Student: The residue that stands out on this face of the target is a phenylalanine, carried on a loop with prolines close by. The target is a metallophosphoesterase from Acetobacteraceae, and the binder is a minibinder of 63 residues.
The target sequence is: MIRLWVLSDLHLEAVPFPDGYDPIRPEFDVLVAAGDLWRGEPEKAVATLNRLAGGRPAVFVAGNHEAWGMTPDRAQERLRRATAGTTVHLLDGIEVVLAGIRFTGLTLWADGALAPVPVDPHQTTGEGVLRPSGEGCITHGDEAALHHAHRARLEQCLSETSSGLPVVVVTHHAPLAACLPESLRRQSGAGLFASDLSGLMQRFRIAVWIHGHIHTRQEHRHASGTRVLANPAGPLFSVPGFDDALVVEI
The starting binder sequence is: MLTMEERAVKKIVKAYEKLEGKKASDEQIDKLLKLTKKYADKILSDPKAWEEYSKKVEEILLS

The two are predicted to dock like this:
Amino acid sequence: MIRLWVLSDLHLEAVPFPDGYDPIRPEFDVLVAAGDLWRGEPEKAVATLNRLAGGRPAVFVAGNHEAWGMTPDRAQERLRRATAGTTVHLLDGIEVVLAGIRFTGLTLWADGALAPVPVDPHQTTGEGVLRPSGEGCITHGDEAALHHAHRARLEQCLSETSSGLPVVVVTHHAPLAACLPESLRRQSGAGLFASDLSGLMQRFRIAVWIHGHIHTRQEHRHASGTRVLANPAGPLFSVPGFDDALVVEI
Amino acid sequence: MLTMEERAVKKIVKAYEKLEGKKASDEQIDKLLKLTKKYADKILSDPKAWEEYSKKVEEILLS
Repeated sequence: MIRLWVLSDLHLEAVPFPDGYDPIRPEFDVLVAAGDLWRGEPEKAVATLNRLAGGRPAVFVAGNHEAWGMTPDRAQERLRRATAGTTVHLLDGIEVVLAGIRFTGLTLWADGALAPVPVDPHQTTGEGVLRPSGEGCITHGDEAALHHAHRARLEQCLSETSSGLPVVVVTHHAPLAACLPESLRRQSGAGLFASDLSGLMQRFRIAVWIHGHIHTRQEHRHASGTRVLANPAGPLFSVPGFDDALVVEI
Repeated sequence: MLTMEERAVKKIVKAYEKLEGKKASDEQIDKLLKLTKKYADKILSDPKAWEEYSKKVEEILLS
């Protein structure tokens, strides 16, 4: 039985004395971090993961907050450099095999399709992430384009994956409308939190899909049999039910 | 059941005590609870509010 220590959305920039965050480490085989550990400080996110993992392997996807104040590509470049030579594995549309588990994933972003009213693709999302073009902050159209590229890359990775080992997918943005609490599903911003990737779950055998971003502790089973779960801390550890020692067994 | 503010203050105090090797007083904890209620999560998404909150937390605990 393989034990995944799961957490996301620590937002340590919002926590005074962030280097003092030192939860009791559970018994685990792989640490899984679904993004948003530090706003605009990718190197600090990796340093936190190295400290928490204590020499054991970790997998990490960037959240939108890791890219705050820069382009997504710039954030990924900084993360690649910071993870090089460590036991932290950046999931950037690649597959990594750890402890007999196939891990794949990426940020994912959101396509806006779950919004109750169509979004204006030229309007900014309100995120401090810079446009890939380099002119101002990301728009809904830019985020949708990032999502479609990430979705296509994820599908490619799942198609190339050989059978026999359990697959864990890690994204920052959520993969299903079911991940949205009812209070968010009817809001105009719902399309910034989740997209409908149920088709990938139906086509590929995925044991667990771990995500963050929504700031709601949740776990459910999709009709495909895929377990879908999030363990977000939220700013100042505000999310009810966040468990900084959560272990998921595979 | 702890409120959001109580959970936040408990984790902040735990982090402070680990890094500084000191125990926060009941008076400091009470001041932190009042401060955290004033700056609730919605306000902390604002970088200015976050910076102001963090500075005041440090003033309470490091003074």
How does the starting binder meet that phenylalanine?

Tutor: It is F17 of the target, and the binder surrounds it with A15, Y16 and L19 from helix 1 and L61 and L62 from helix 3. Nearby, the binder's M4, R7, A8 and Y53 meet a second target stretch, L236 to S238. Charge matters too: the binder's K18 pairs with target D22, and its K11 with target D244. The structures and the binding outcomes discussed here all come from a structure prediction model; none of them is a measurement.

Student: Take the variant with E58D and L62K, both on helix 3. In the parent sequence, E58 only grazes target F17, while L62 rests against it. What does swapping a greasy residue for a charged one do here?

Tutor: This variant is computed to be neutral, so the parent sequence stays. D58 keeps the light touch on target F17 and K62 loses its contact, but the binder's I12 and V57 now reach F17. Perhaps these hydrophobic neighbors make up for the missing leucine.

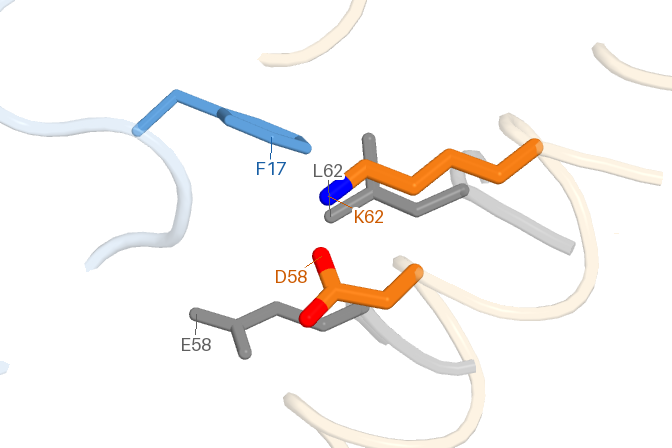
Close-up of the E58D and L62K replacements near target F17, with the old side chains in gray, the new ones in orange and the target in blue. Only one of the repeated predictions is pictured each time, with dashes for its possible hydrogen bonds; the text counts only contacts that most of the models share.

Student: Next come A15V and Y16R, neighbors on helix 1. A15 touches target F17 and G20, and Y16 lies against F17. Does the site accept a larger residue at 15 and a charge at 16?

Tutor: The pair is computed to be unfavorable, and the parent sequence is kept. The model does not place this variant reliably, so there are no new contacts to interpret. A plausible reason is that arginine gives up the aromatic contact with target F17 while valine adds bulk beside G20, but the two effects can't be separated.

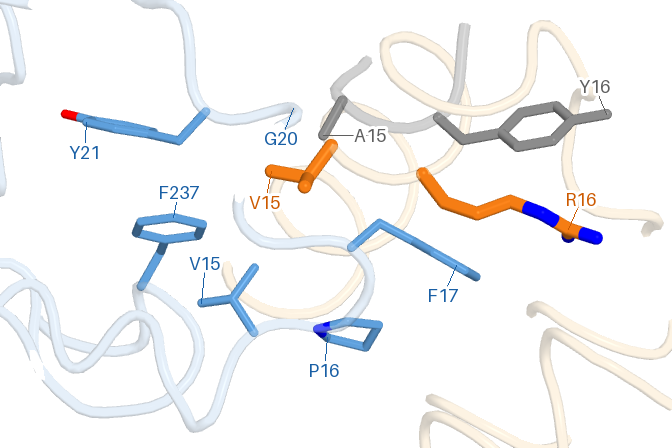
Close-up of the A15V and Y16R replacements, with target residues V15, P16, F17, G20, Y21 and F237.

Student: What about R7F with Y16G? The side chain of R7 hydrogen-bonds to the backbone of target S238, and Y16 again covers target F17.

Tutor: Computed to be unfavorable, so nothing is carried forward. Here too the binding pose is uncertain. Phenylalanine cannot make arginine's side-chain hydrogen bond, and glycine has no side chain to cover F17; either loss could contribute.

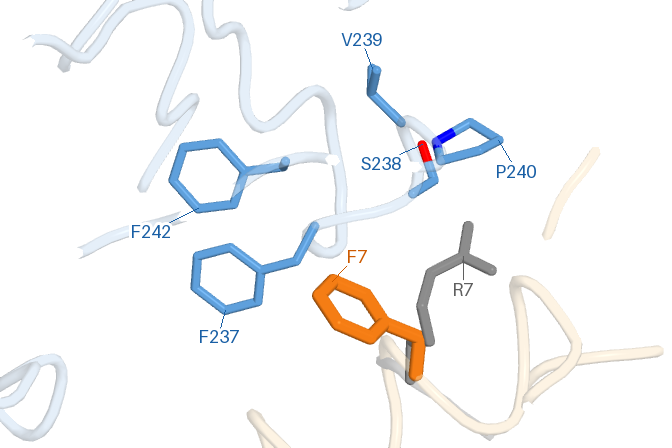
Close-up of the R7F replacement, with target residues F237, S238, V239, P240 and F242.

Student: Now A8V and L19F, both on helix 1. A8 touches target L236, and L19 touches target F17, D19 and G20. Both replacements are larger but still hydrophobic.

Tutor: That variant is computed to be neutral, and the parent sequence does not change. V8 meets target L236 and also S238. F19 keeps F17 and D19 but drops G20, which the binder's K18 picks up, while W50 loses target E13. Since both positions keep their hydrophobic character, a small net effect is reasonable.

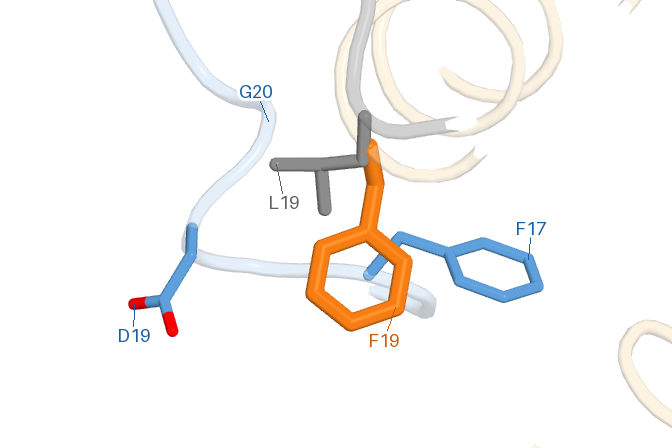
Close-up of the L19F replacement, with target residues F17, D19 and G20.

Student: The next variant has M4F and K14R, on helix 1 as well. M4 touches target S238, and K14 has no steady contact with the target. Would an aromatic ring and a different positive residue matter?

Tutor: They are computed to be favorable together, and both are carried into the parent sequence. F4 now covers target L236 as well as S238. R14 forms a salt bridge with target D22, and its side chain hydrogen-bonds to the D22 backbone. The likely gain is more hydrophobic contact plus a matched charge, though the pair doesn't show how much each one brings.

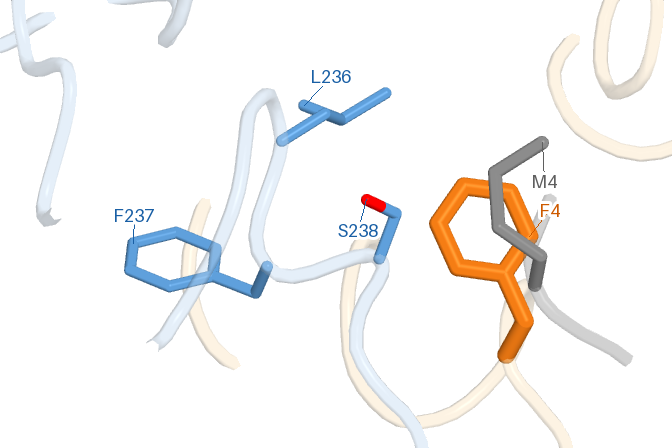
Close-up of the M4F replacement, with target residues L236, F237 and S238.

Student: From that new parent sequence, consider R14K with A15R. R14 holds target D22, and A15 sits against target G20.

Tutor: This one is computed to be unfavorable, so R14 and A15 stay. The model gives no dependable placement for either new side chain. Lysine preserves the positive charge at 14, so the large, charged arginine beside G20 may be the bigger problem, but this variant does not isolate it.

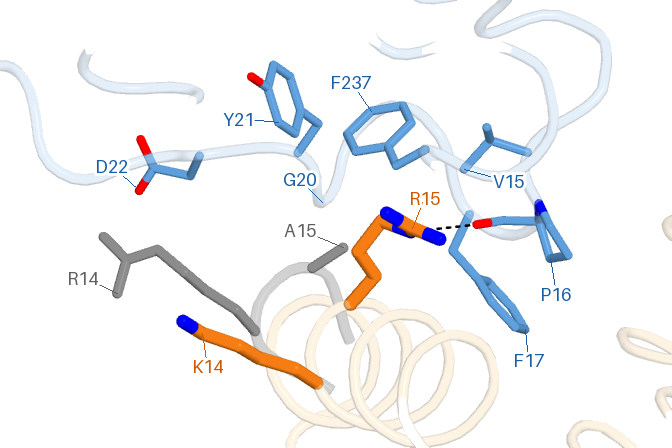
Close-up of the R14K and A15R replacements, with target residues V15, P16, F17, G20, Y21, D22 and F237.

Student: A8L comes with S54N. A8 touches target L236 from helix 1; S54, on helix 3, has no steady target contact.

Tutor: The pair is computed to be strongly favorable, and both replacements join the parent sequence. L8 still meets target L236, and N54 just brushes P16. Around them, the binder's I12 gains F17 and L44 gains L236, while K11, W50 and Y53 each lose a contact. A larger hydrophobic side chain facing L236 is the likelier source of the gain, since N54 touches so little.

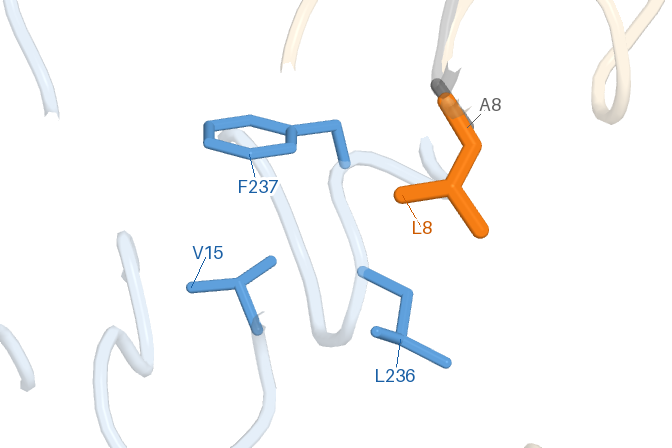
Close-up of the A8L replacement, with target residues V15, L236 and F237.

Student: Then I43V and L62W. I43 lies in a loop and touches target L236; L62 rests on target F17. Both replacements remain hydrophobic.

Tutor: Even so, the variant is computed to be unfavorable, and the parent sequence is retained. V43 still touches L236 and W62 still touches F17; the only listed loss is the contact between the binder's L19 and target D19. These contacts don't really explain the result.

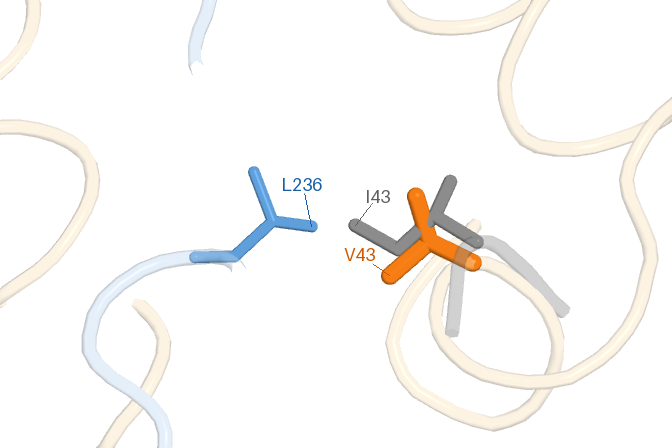
Close-up of the I43V replacement, with target residue L236.

Student: How about L8K with W50M? L8 covers target L236. W50, on helix 3, lies against target A14 and hydrogen-bonds to its backbone through the side chain.

Tutor: Computed to be unfavorable; the parent sequence holds. K8 hydrogen-bonds to the L236 backbone, and M50 shifts its contact to L236, giving up the A14 hydrogen bond. The binder's F4, K18 and Y53 each gain a contact, but I12 loses F17 and L44 loses L236. One reading is that a charged lysine is a poor substitute for leucine on a greasy patch, with the loss of tryptophan possibly adding to the cost.

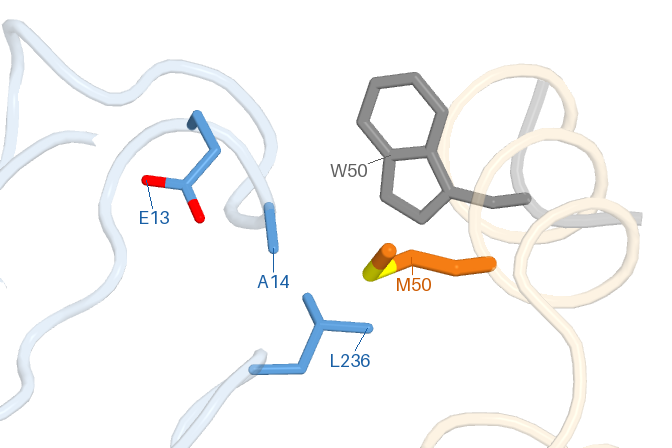
Close-up of the W50M replacement, with target residues E13, A14 and L236.

Student: L8K also appears with E58L. L8 is on target L236, and E58 only skims target F17, so this variant trades one hydrophobic residue away and adds another.

Tutor: The trade is computed to be strongly unfavorable, and neither replacement is kept. L58 does settle against F17, and K8 again bonds to the L236 backbone. But the binder's I12 again loses F17, and L44 loses both P235 and L236, despite new contacts from F4, W50 and Y53. Lysine's charge at 8 remains a reasonable suspect, being common to both variants, though neither tests it alone.

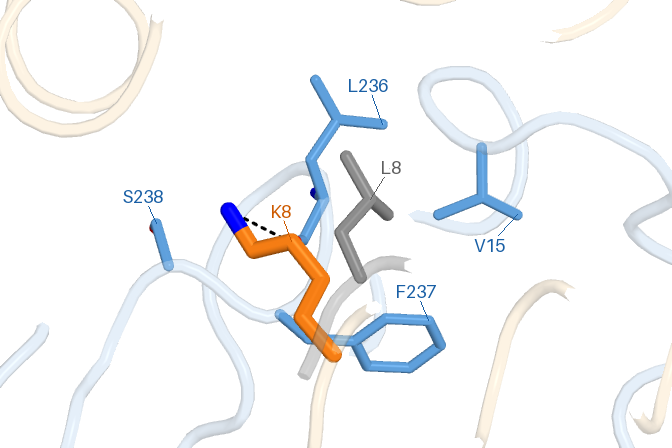
Close-up of the L8K replacement, with target residues V15, L236, F237 and S238.

Student: L8M and K11W, then. L8 touches target L236; K11 touches target F237 and has a salt bridge with D244. Would a big aromatic ring suit this spot?

Tutor: The variant is computed to be strongly unfavorable, so L8 and K11 remain. Yet M8 touches target P16 and L236, and W11 reaches V15, P16, F17, Y21 and F237. More contact is not automatically better. The binder's R14 loses its salt bridge with D22, which may be part of the cost, but the contacts leave the size of the drop unexplained.

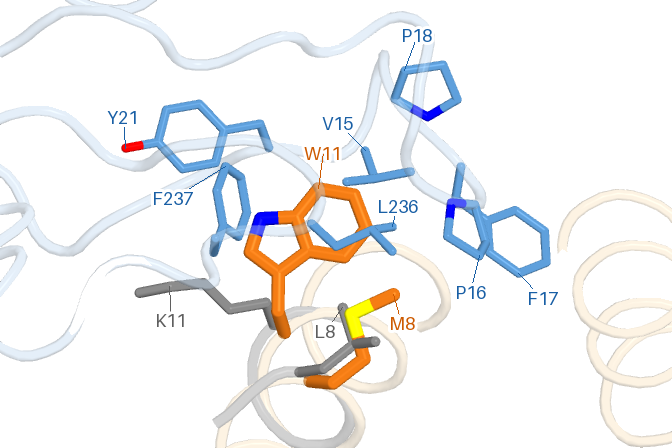
Close-up of the L8M and K11W replacements, with target residues V15, P16, F17, P18, Y21, L236 and F237.

Student: Consider F4P with A15K. F4 covers target L236 and S238, and A15 sits on target G20.

Tutor: Together they are computed to be strongly unfavorable, and the parent sequence stands. There is no trustworthy pose from which to read contacts. Proline removes the aromatic ring at 4, and lysine brings length and charge to the place beside G20; which matters more is unresolved.

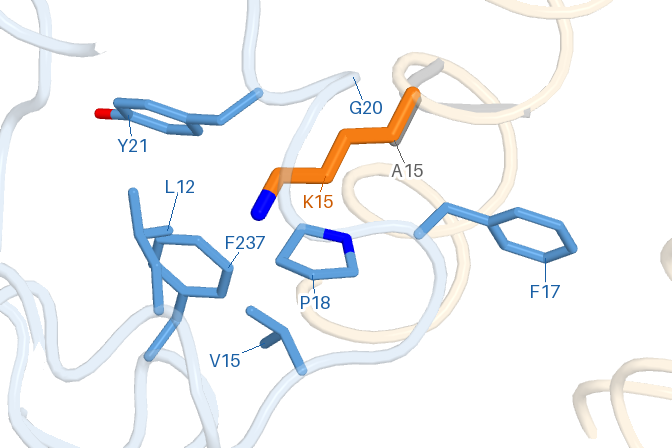
Close-up of the A15K replacement laid onto the earlier design's pose, with target residues L12, V15, F17, P18, G20, Y21 and F237.

Student: Now K11Y and E20Y, two tyrosines on helix 1. K11 has its contact with target F237 and its salt bridge with D244; E20 has no steady target contact.

Tutor: This variant is computed to be favorable, and both tyrosines enter the parent sequence. Y11 gives up the D244 salt bridge but touches target V15, Y21 and F237, and its side chain hydrogen-bonds to the backbone of P16 and F17. Y20 adds a contact with F17. The probable reason is that tyrosine offers both an aromatic ring and a polar group. One blemish is that the binder's K18 now sits near target R51, a like charge.

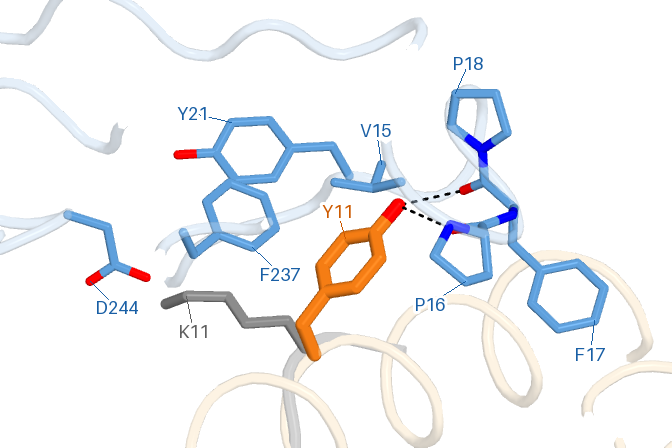
Close-up of the K11Y replacement, with target residues V15, P16, F17, P18, Y21, F237 and D244.

Student: D26K and P47E sit on helices 2 and 3, and neither old residue has a steady target contact. Do such charge changes register?

Tutor: They are computed to be neutral, and the parent sequence is unchanged. K26 and E47 have no steady target contact either, which probably explains the flat result.

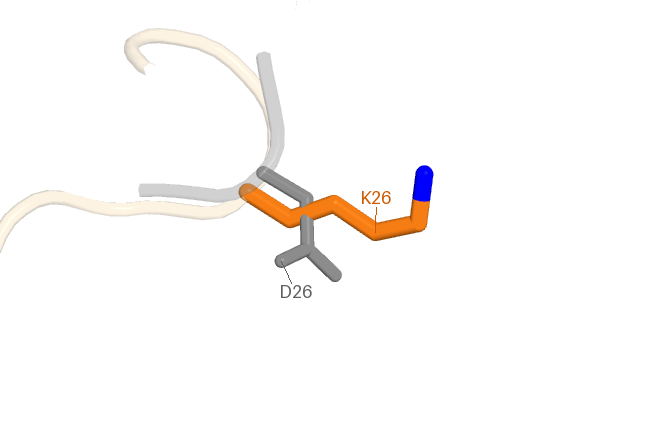
Close-up of the D26K replacement, with no target residue close enough to be drawn.

Student: And R14V with L19N? R14 pairs with target D22, and L19 touches target F17, D19 and G20.

Tutor: Computed to be strongly unfavorable, so both old residues stay. V14 has only a slight contact with D22, N19 has only slight ones with F17 and G20, and the binder's L62 loses F17. Valine cannot pair with an acidic residue, and polar asparagine suits F17 less well than leucine; the variant doesn't divide the blame.

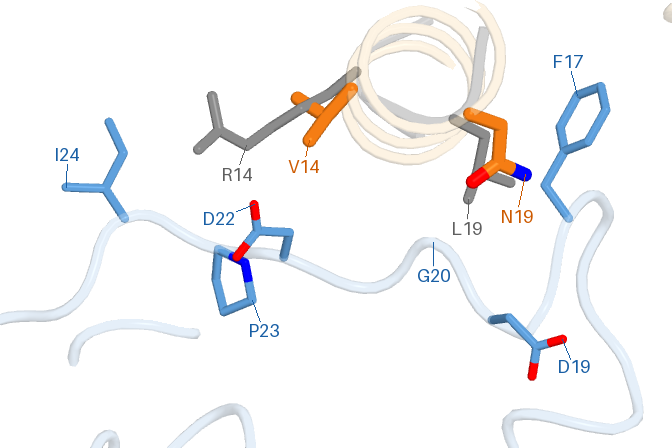
Close-up of the R14V and L19N replacements, with target residues F17, D19, G20, D22, P23 and I24.

Student: Which sequence is best overall, then?

Tutor: The parent sequence that includes K11Y and E20Y, computed to be strongly favorable relative to the start. It carries M4F, A8L, K11Y, K14R, E20Y and S54N.
The final binder sequence is: MLTFEERLVKYIVRAYEKLYGKKASDEQIDKLLKLTKKYADKILSDPKAWEEYNKKVEEILLS

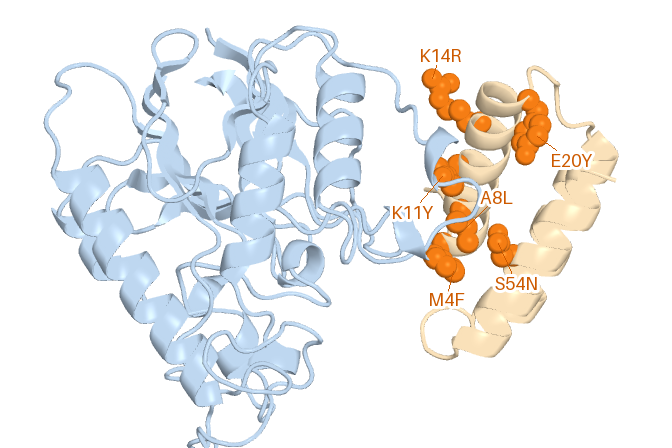
The whole final complex, with the target in pale blue, the binder in pale orange and the side chains that differ from the start shown as orange spheres.

Student: So what does this target want from a binder?

Tutor: The predictions favor a mostly hydrophobic helix 1 with a few well-placed polar groups. Around target F17, they favor keeping Y16 aromatic and L19 hydrophobic: phenylalanine is tolerated at 19, while the variant with asparagine there does badly. Toward target L236, phenylalanine at 4 and leucine at 8 look best, and both variants with lysine at 8 lose ground. At 11, tyrosine fits where the variant with tryptophan does not, so size alone is a poor guide.

For polar contacts, arginine at 14 suits target D22, and R7 is worth keeping for its hydrogen bonds to the target's backbone. W50 also looks worth keeping on helix 3. Position 15 is best left as alanine beside target G20, since every variant with valine, arginine or lysine there is unfavorable. Most of these replacements were paired, so each lesson about a single position is a leaning in the predictions, and whether the binder really binds is unknown.